# Design review: a nanobody against a Fibrobacter DUF3846 protein

The target was a DUF3846 domain-containing protein from unclassified Fibrobacter.

Target sequence: MKIKAFLIDVIGGNSRVVEIENKLEDYYRELHCELIDIQSRKVGKKVFDIICDDEGLMKEDNKISAIDNLGAPMFVGNLLVVNCKDGVETGLEDDEIEYVRERVQKLCTRNFPEGYEMLTQVEYC

Starting nanobody, numbered sequentially along the chain: EVQLVESGGGLVQPGGSLTLSCAASGFTVSKAFMAWYRQAPGKKRELVAGILPNGDTYYMDSVKGRFTISRDNAKNSVYLQMNSLRAEDTAVYYCAAFLNPSKGEPYWGQGTLVTVSS

Computed backbone of the complex, before any changes:
Amino acid sequence: MKIKAFLIDVIGGNSRVVEIENKLEDYYRELHCELIDIQSRKVGKKVFDIICDDEGLMKEDNKISAIDNLGAPMFVGNLLVVNCKDGVETGLEDDEIEYVRERVQKLCTRNFPEGYEMLTQVEYC
Amino acid sequence: EVQLVESGGGLVQPGGSLTLSCAASGFTVSKAFMAWYRQAPGKKRELVAGILPNGDTYYMDSVKGRFTISRDNAKNSVYLQMNSLRAEDTAVYYCAAFLNPSKGEPYWGQGTLVTVSS
């Protein structure tokens, strides 16, 4: 069963909708990792599940991929943003995709002056 | 026990310079996301500059070109060099450490006051 997820692709530099199966192999492929973590977070005023590399901060090529409203780092590495209903990760609806896309912005760093897209307005629930 | 101790704040005239220091203990600064925040009276705390474990840095737009974050791993310390100071830079400056940003709250120092006034 395929679901729509919003990929924050800091490796590729862009964000986009992807269709994936709700299974570990698809998560590993999109996140470029072998161990994932799933965290519920507010993005703006809405709650989503964010799937990330559980070991991301320990990798030397890590990039900030999400910040809160005060600029604090919330995640590093690629992210998959999905919905969660009754404790199960589910696909995003079109309005949820737009909502997340509106909260993506470019981050420029010393090592990446051309910038890459990251998620903003991420808060603990 | 994690501790962050800021120092170097003070009174300075517009156009002046200050260097803030943050001495860390209980963890290795090169293994953490380290940052400087500031909080002006009546405003929310905001990020000023950050340095990642890999050494990459980033800044809020209003301080780019004027402020430089740096790290001395041998002294387990982080610095903020502030040049071309303006009145709007007046704030309490805090050192922060994010040992794992996705799984826990940051550690904060006590803050050091910077006042930019004629």
């Amino acid at each position: 069963m395929k679901i729509k997820a919003f990929l924050i692709d800091v490796i590729g530099g862009n964000s986009r909708v992807v269709e994936i199966e709700n299974k570990l192999e698809d998560y590993y492929r999109e996140l470029h990792c072998e161990l994932i973590d799933i965290q519920s977070r507010k993005v703006g005023k809405k709650v989503f599940d964010i799937i990330c590399d559980d070991e991301g901060l320990m990798k030397e090529d890590n990039k900030i991929s999400a910040i809160d409203n005060l600029g604090a780092p919330m995640f590093v590495g690629n992210l998959l943003v999905v919905n969660c209903k009754d404790g199960v990760e589910t696909g995003l609806e079109d309005d949820e995709i737009e909502y997340v896309r509106e909260r993506v912005q470019k981050l420029c760093t010393r090592n990446f002056p051309e910038g890459y897209e990251m998620l903003t307005q991420v808060e603990y629930c | 026990e994690v501790q962050l101790v800021e120092s170097g704040g003070g009174l300075v005239q517009p156009g002046g310079s200050l260097t803030l220091s943050c001495a860390a203990s209980g963890f290795t600064v090169s293994k953490a996301f380290m940052a400087w925040y500031r909080q002006a009276p009546g405003k929310k705390r905001e990020l000023v500059a950050g340095i990642l474990p890999n050494g990459d840095t980033y800044y809020m737009d209003s301080v780019k070109g004027r402020f430089t974050i740096s790290r001395d791993n041998a002294k387990n310390s982080v610095y903020l060099q502030m040049n071309s100071l303006r009145a709007e830079d007046t704030a309490v400056y805090y050192c922060a450490a994010f040992l794992n940003p996705s799984k826990g709250e940051p550690y904060w120092g006590q803050g050091t006051l910077v006042t930019v006034s004629s």

All structures and outcomes here were computed, not measured, and real binding may differ.

## 1. F98Y

F98, in the binder's CDR3, lay against target A72 and P73. Note on F98Y: predicted binding went up, and this mutant became the baseline. Tyrosine kept the P73 contact but left A72, while binder K31 reached target M58. The hydroxyl had no evident partner, so the contacts did not clearly explain the gain.

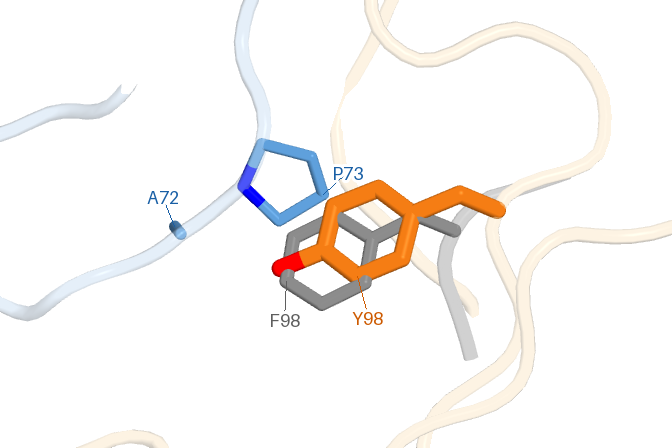
F98Y beside target A72 and P73, with the old side chain gray, the new one orange and target residues blue. In every panel, a dashed line is a polar contact in that particular model; the text goes by what most predictions agree on, which may be fewer bonds.

## 2. A32L + F33Y + P101Y

In CDR1, A32 grazed target L57 and F33 rested on target I64 and P73; in CDR3, P101 met target L57, P73 and M74. I'd call this mutant a heavy loser for predicted binding, and the baseline stayed. The binder could not be placed reliably. Larger side chains may have crowded the interface, but no single change could be blamed.

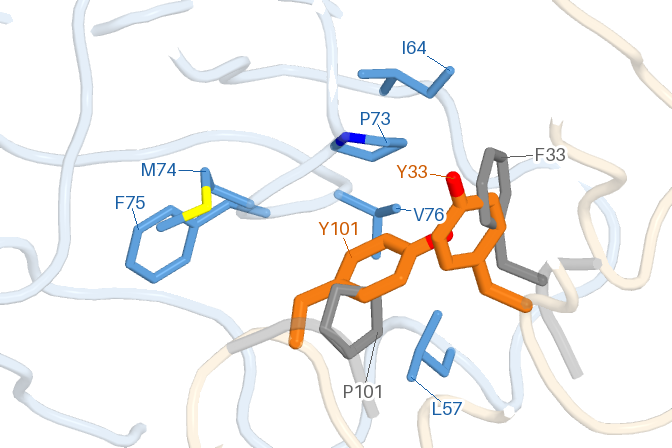
P101Y and F33Y with target L57, I64, P73, M74, F75 and V76.

## 3. F33W + P53A + T57A

Binder F33 covered target I64 and P73; in CDR2, P53 touched target L57, and T57 shared a backbone hydrogen bond with target R110. For modelled binding, the result was a large loss relative to the baseline.

W33 and A57 preserved their predecessors' contacts, but A53 only skimmed L57. Binder K31 and K44 also came off target M58 and L70, respectively. Reduced packing at 53 or excess bulk at 33 could have been responsible.

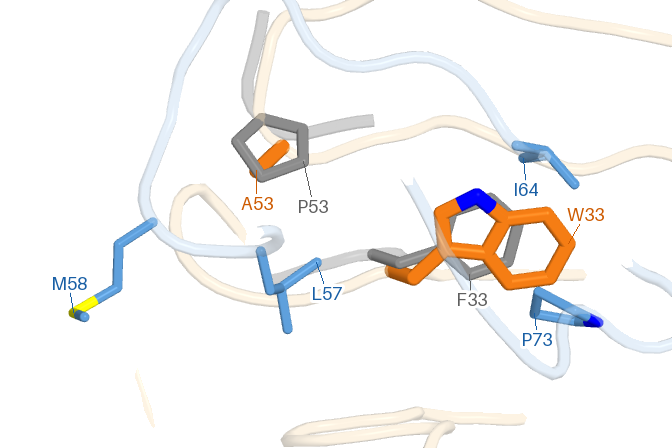
F33W and P53A with target L57, M58, I64 and P73.

## 4. K31Y + T57A + P101Q

Binder K31, in CDR1, leaned on target M58, T57 bonded to the target's R110 backbone, and P101 met target L57, P73 and M74. Note on this mutant: predicted binding fell far below the baseline.

Y31 found no lasting contact. Q101 hydrogen-bonded to the target backbone at D53 and V76 and touched L57, F75 and V76, but binder P53 left L57 and binder S102 left M74 and F75. The new bonds may not have repaid the cost of burying an amide, although that change was not isolated.

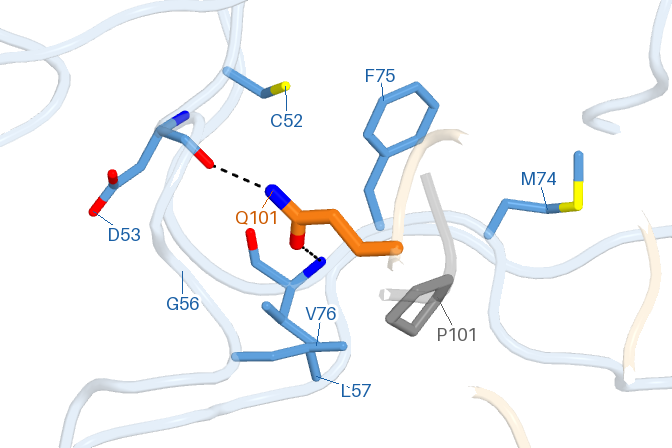
P101Q with target D53, L57, M74, F75 and V76.

## 5. F33W + D56R + T57A

Binder F33 sat on target I64 and P73, D56 in CDR2 hydrogen-bonded to target T109 and the backbone of R110 and N111, and binder T57 paired with the R110 backbone. I'd call this combination far worse than the baseline for expected binding. No dependable pose emerged. Arginine probably could not replace the bonds aspartate accepted and may have repelled R110, but the other changes had also appeared together in mutant 3.

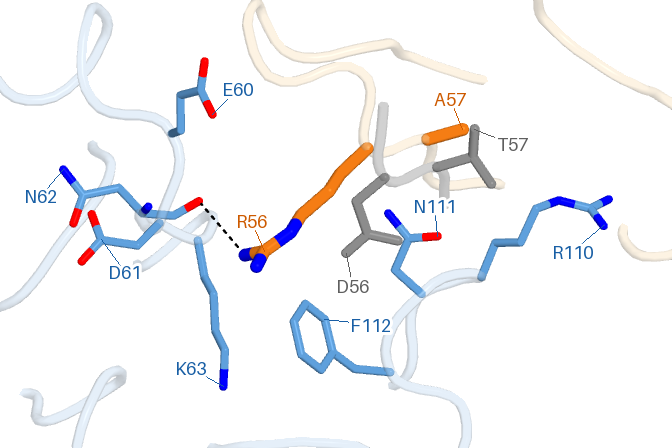
D56R and T57A with target E60 to K63 and R110 to F112.

## 6. G55R

G55, in CDR2, hydrogen-bonded through its backbone to target R110. In computed binding, the result was parity with the baseline, which was retained. Arginine kept that bond and added no contact, suggesting that its side chain mattered little.

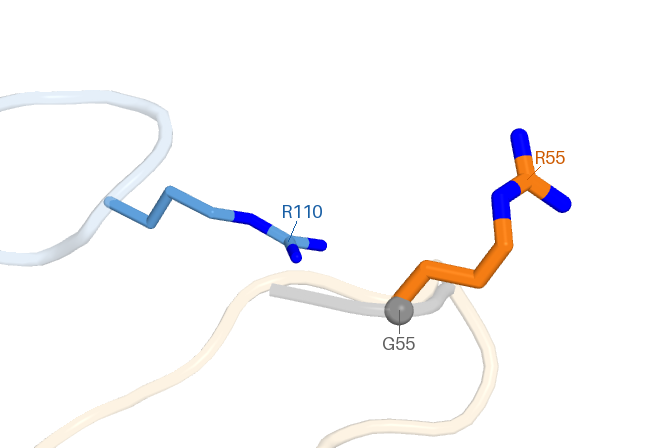
G55R beside target R110.

## 7. D56P

Binder D56 nestled against target T109 and N111, with hydrogen bonds along that loop. Note on D56P: predicted binding dropped steeply from the baseline.

Proline touched target N111 and F112 but made none of aspartate's bonds. Binder G55 and T57 lost their bonds to target R110, and framework L47 lost its bond to target L70. New CDR2 contacts appeared elsewhere, but the target loop seemed to need a hydrogen-bond acceptor, and proline may also have distorted the turn.

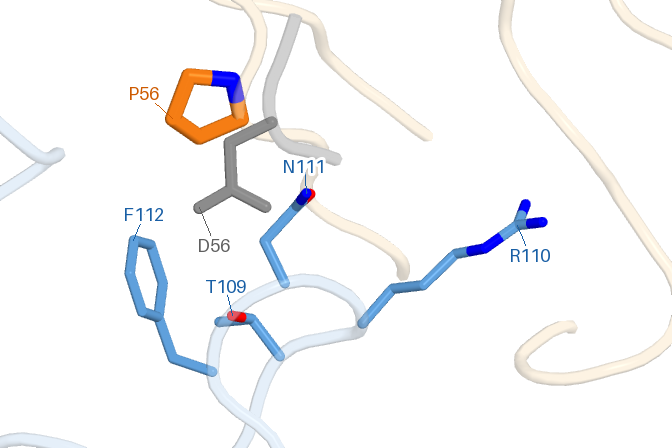
D56P with target T109, R110, N111 and F112.

## 8. F33E

The ring of binder F33 lay across target I64 and P73. I'd call F33E a major loser against the baseline in predicted binding. Glutamate reached the same residues, though binder L52 slipped off target K63. The likely penalty was placing a charge against a nonpolar surface that had suited the ring.

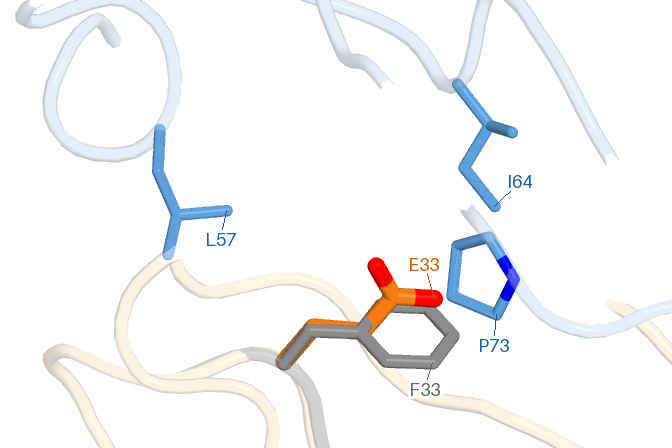
F33E with target L57, I64 and P73.

## 9. P101G

Binder P101 fitted against target L57, P73 and M74. When binding was modelled, the result was a large loss relative to the baseline. Glycine merely brushed L57. Binder S102 lost its backbone bond to target M74, K103 its salt bridge to target D54, and K31 its contact with target M58. Removing the ring probably uncovered a hydrophobic patch and loosened CDR3.

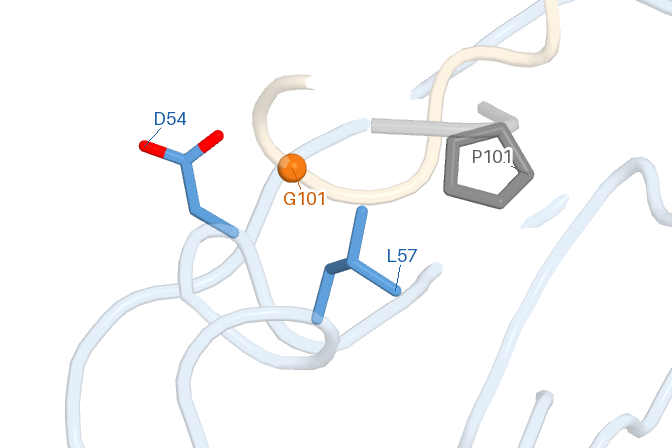
P101G with target D54 and L57, the old binder laid onto the new pose.

## 10. F33R + Y58V + S102M

Binder F33 touched target I64 and P73, and Y58 in CDR2 touched target I64 and T109. S102 in CDR3 lay on target F75, its backbone bonded to R41 and M74. Note on this mutant: expected binding went far down, leaving the baseline in place. Without a trustworthy pose, contacts offered no explanation, though a charge at 33 may have hurt as it seemed to in F33E.

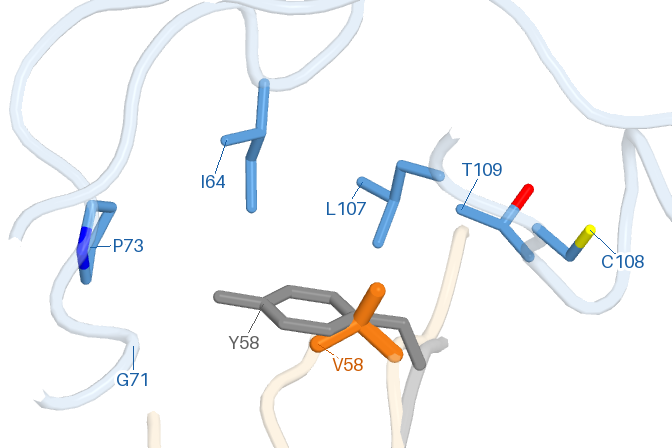
Y58V with target I64, P73, L107 and T109, the mutant laid onto the earlier design's pose.

## 11. P101I

Binder P101 contacted target L57, P73 and M74. I'd call P101I a winner for predicted binding, and it joined F98Y in the baseline.

Isoleucine held those contacts and extended to target F75, while binder P53 gained target M58. Its branched hydrocarbon probably filled the nonpolar patch more fully, outweighing the loss of the backbone bond between binder S102 and target M74. Proline's rigidity was apparently dispensable.

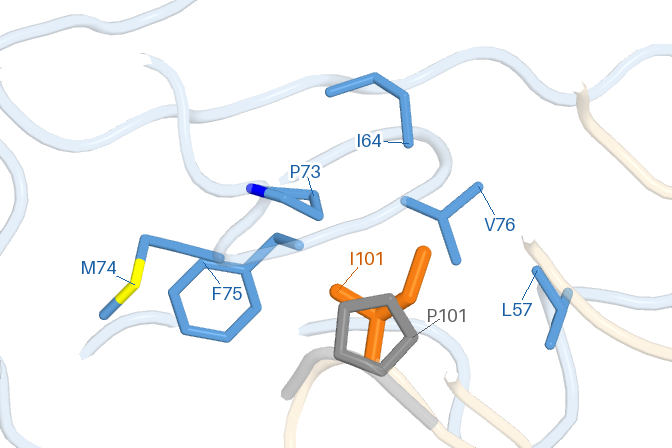
P101I with target L57, I64, P73, M74, F75 and V76.

## 12. T57I

Binder T57 was bonded backbone to backbone with target R110. Computed binding came out level with the baseline, so threonine stayed. Isoleucine preserved the bond and added packing against R110 without evident benefit, as might be expected at a position acting mainly through its backbone.

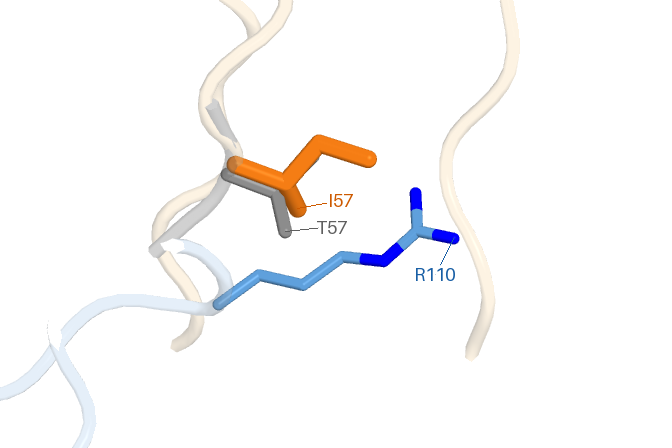
T57I beside target R110.

## 13. K31I + Y58M + Y98M

Binder K31 touched target M58, Y58 spanned target I64, L107 and T109, and Y98 rested on target P73. Note on this mutant: predicted binding sank far below the baseline.

I31 and M98 only grazed target L57, and the methionine at binder 58 kept I64 but traded L107 and T109 for P73. Binder F33 left I64, and framework K44 and L47 let go of target L70. Losing the aromatic rings may have shifted the binder, though the changes could not be separated.

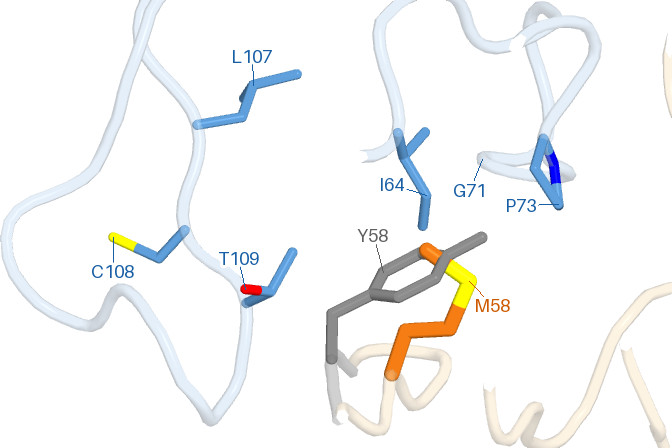
Y58M with target I64, P73, L107 and T109.

## 14. L52F + Y58R + S102G

In CDR2, L52 adjoined target K63 and I64, and Y58 covered target I64, L107 and T109; binder S102 engaged target R41 and F75. I'd call this mutant a severe loser in modelled binding, and the baseline stood. Its placement was too uncertain to read contacts. Bulk and charge near I64, or a floppier CDR3, were possible causes.

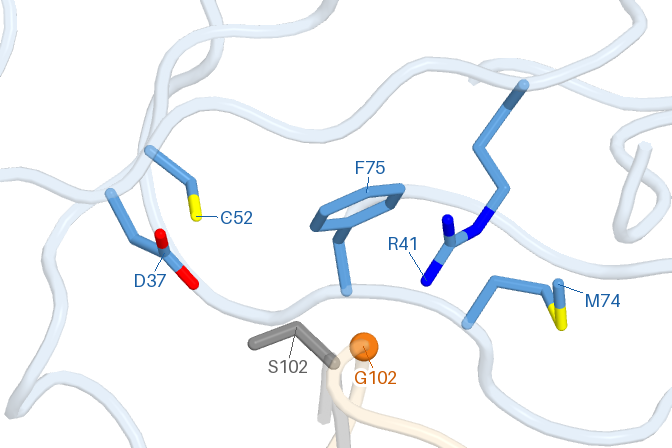
S102G with target D37, R41, C52, M74 and F75.

## 15. N100H

N100, in CDR3, made only glancing contact with target D54 and L57. For predicted binding, the result was parity, and the baseline was unchanged. Histidine hydrogen-bonded to the D54 backbone, but binder K103 lost a salt bridge to target D37, and the effects may have cancelled.

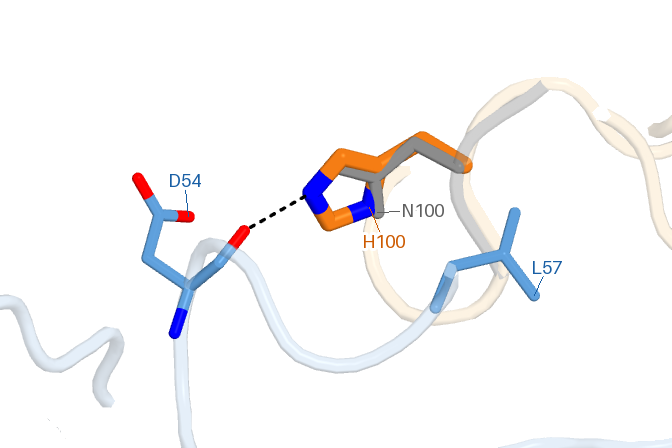
N100H with target D54 and L57.

## 16. K31R + N100H + P106E

Binder K31 lay on target M58, N100 skimmed target D54 and L57, and P106 in CDR3 had no persistent contact. Note on this mutant: predicted binding went up, and all three changes entered the baseline.

R31 kept M58, H100 bonded to both the backbone and side chain of D54, and E106 just reached target Y124. Binder Y58 gained hydrogen bonds to target Y116 and the I64 backbone. Meanwhile, binder D56 and T57 lost their bonds to the target's R110 backbone, and K103 exchanged its salt bridge with target D37 for packing. N100H alone had been neutral, so the gain presumably needed at least one of its companions.

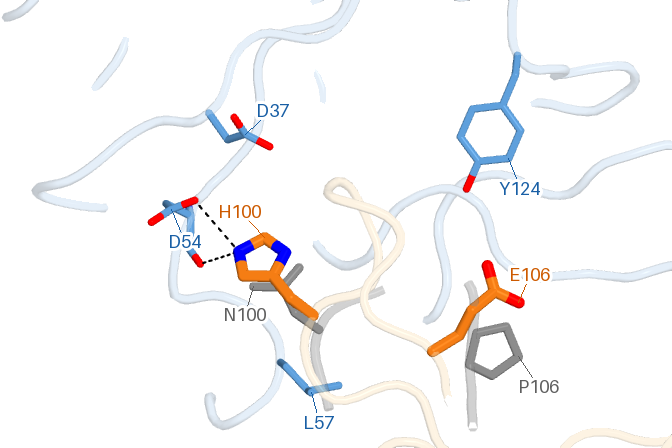
N100H and P106E with target D37, D54, L57 and Y124.

## 17. R31K + H100N + I101P

Binder R31 touched target M58, H100 bonded to target D54, and I101 covered target L57 and P73 through V76. In computed binding, the result was a large loss, and the baseline was kept.

K31 and N100 only brushed L57. P101 retained P73 and M74 and made a backbone bond to target Y124, but missed L57, F75 and V76. Thinner hydrophobic packing and the lost D54 bonds probably contributed; the return of the bonds to target R110 did not compensate.

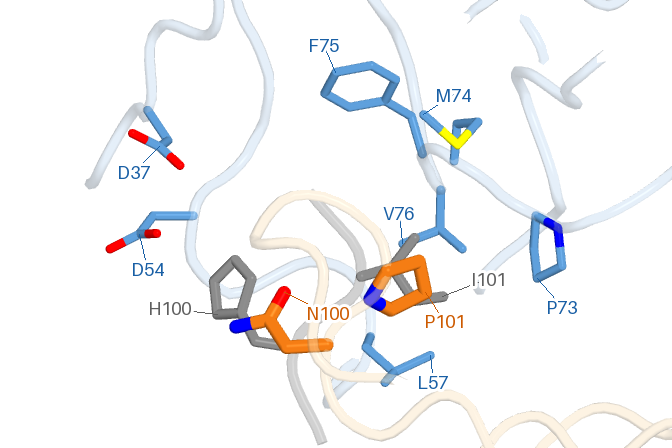
I101P and H100N with target D54, L57 and P73 to V76.

## The best design and what the predictions favored

Mutant 16 was the best overall. It differed from the start by K31R + F98Y + N100H + P101I + P106E and was predicted to bind far better, with a confidently modelled interface.

Final sequence: EVQLVESGGGLVQPGGSLTLSCAASGFTVSRAFMAWYRQAPGKKRELVAGILPNGDTYYMDSVKGRFTISRDNAKNSVYLQMNSLRAEDTAVYYCAAYLHISKGEEYWGQGTLVTVSS

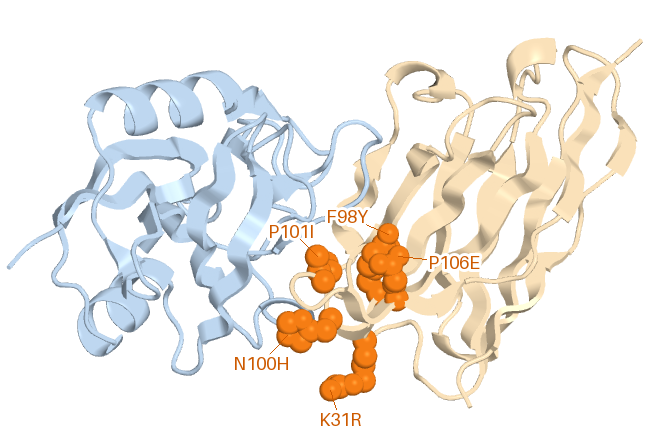
The whole final complex, with the target pale blue, the binder pale orange and side chains that differ from the start as orange spheres.

The predictions favored hydrophobic cover for target L57, I64 and P73 through V76. On the binder, that meant isoleucine at 101, phenylalanine at 33 and tyrosine at 98. Binder L52, P53, Y58 and S102 also looked worth preserving, though they were changed only in combinations.

Around that core, the predictions favored polar partners: binder D56 for the target's T109 to N111 loop, and H100, in the company of R31 and E106, for target D54. Binder N54 and K103 added polar contacts, and framework Y37, K44 and L47 met target L70 to A72, but none was varied. G55R and T57I were tolerated without benefit.

The changes most clearly disfavored were glutamate at binder 33, proline at 56 and glycine at 101. Combinations that altered F33, removed the Y58 ring or put glutamine or tyrosine at 101 were also predicted to bind much worse.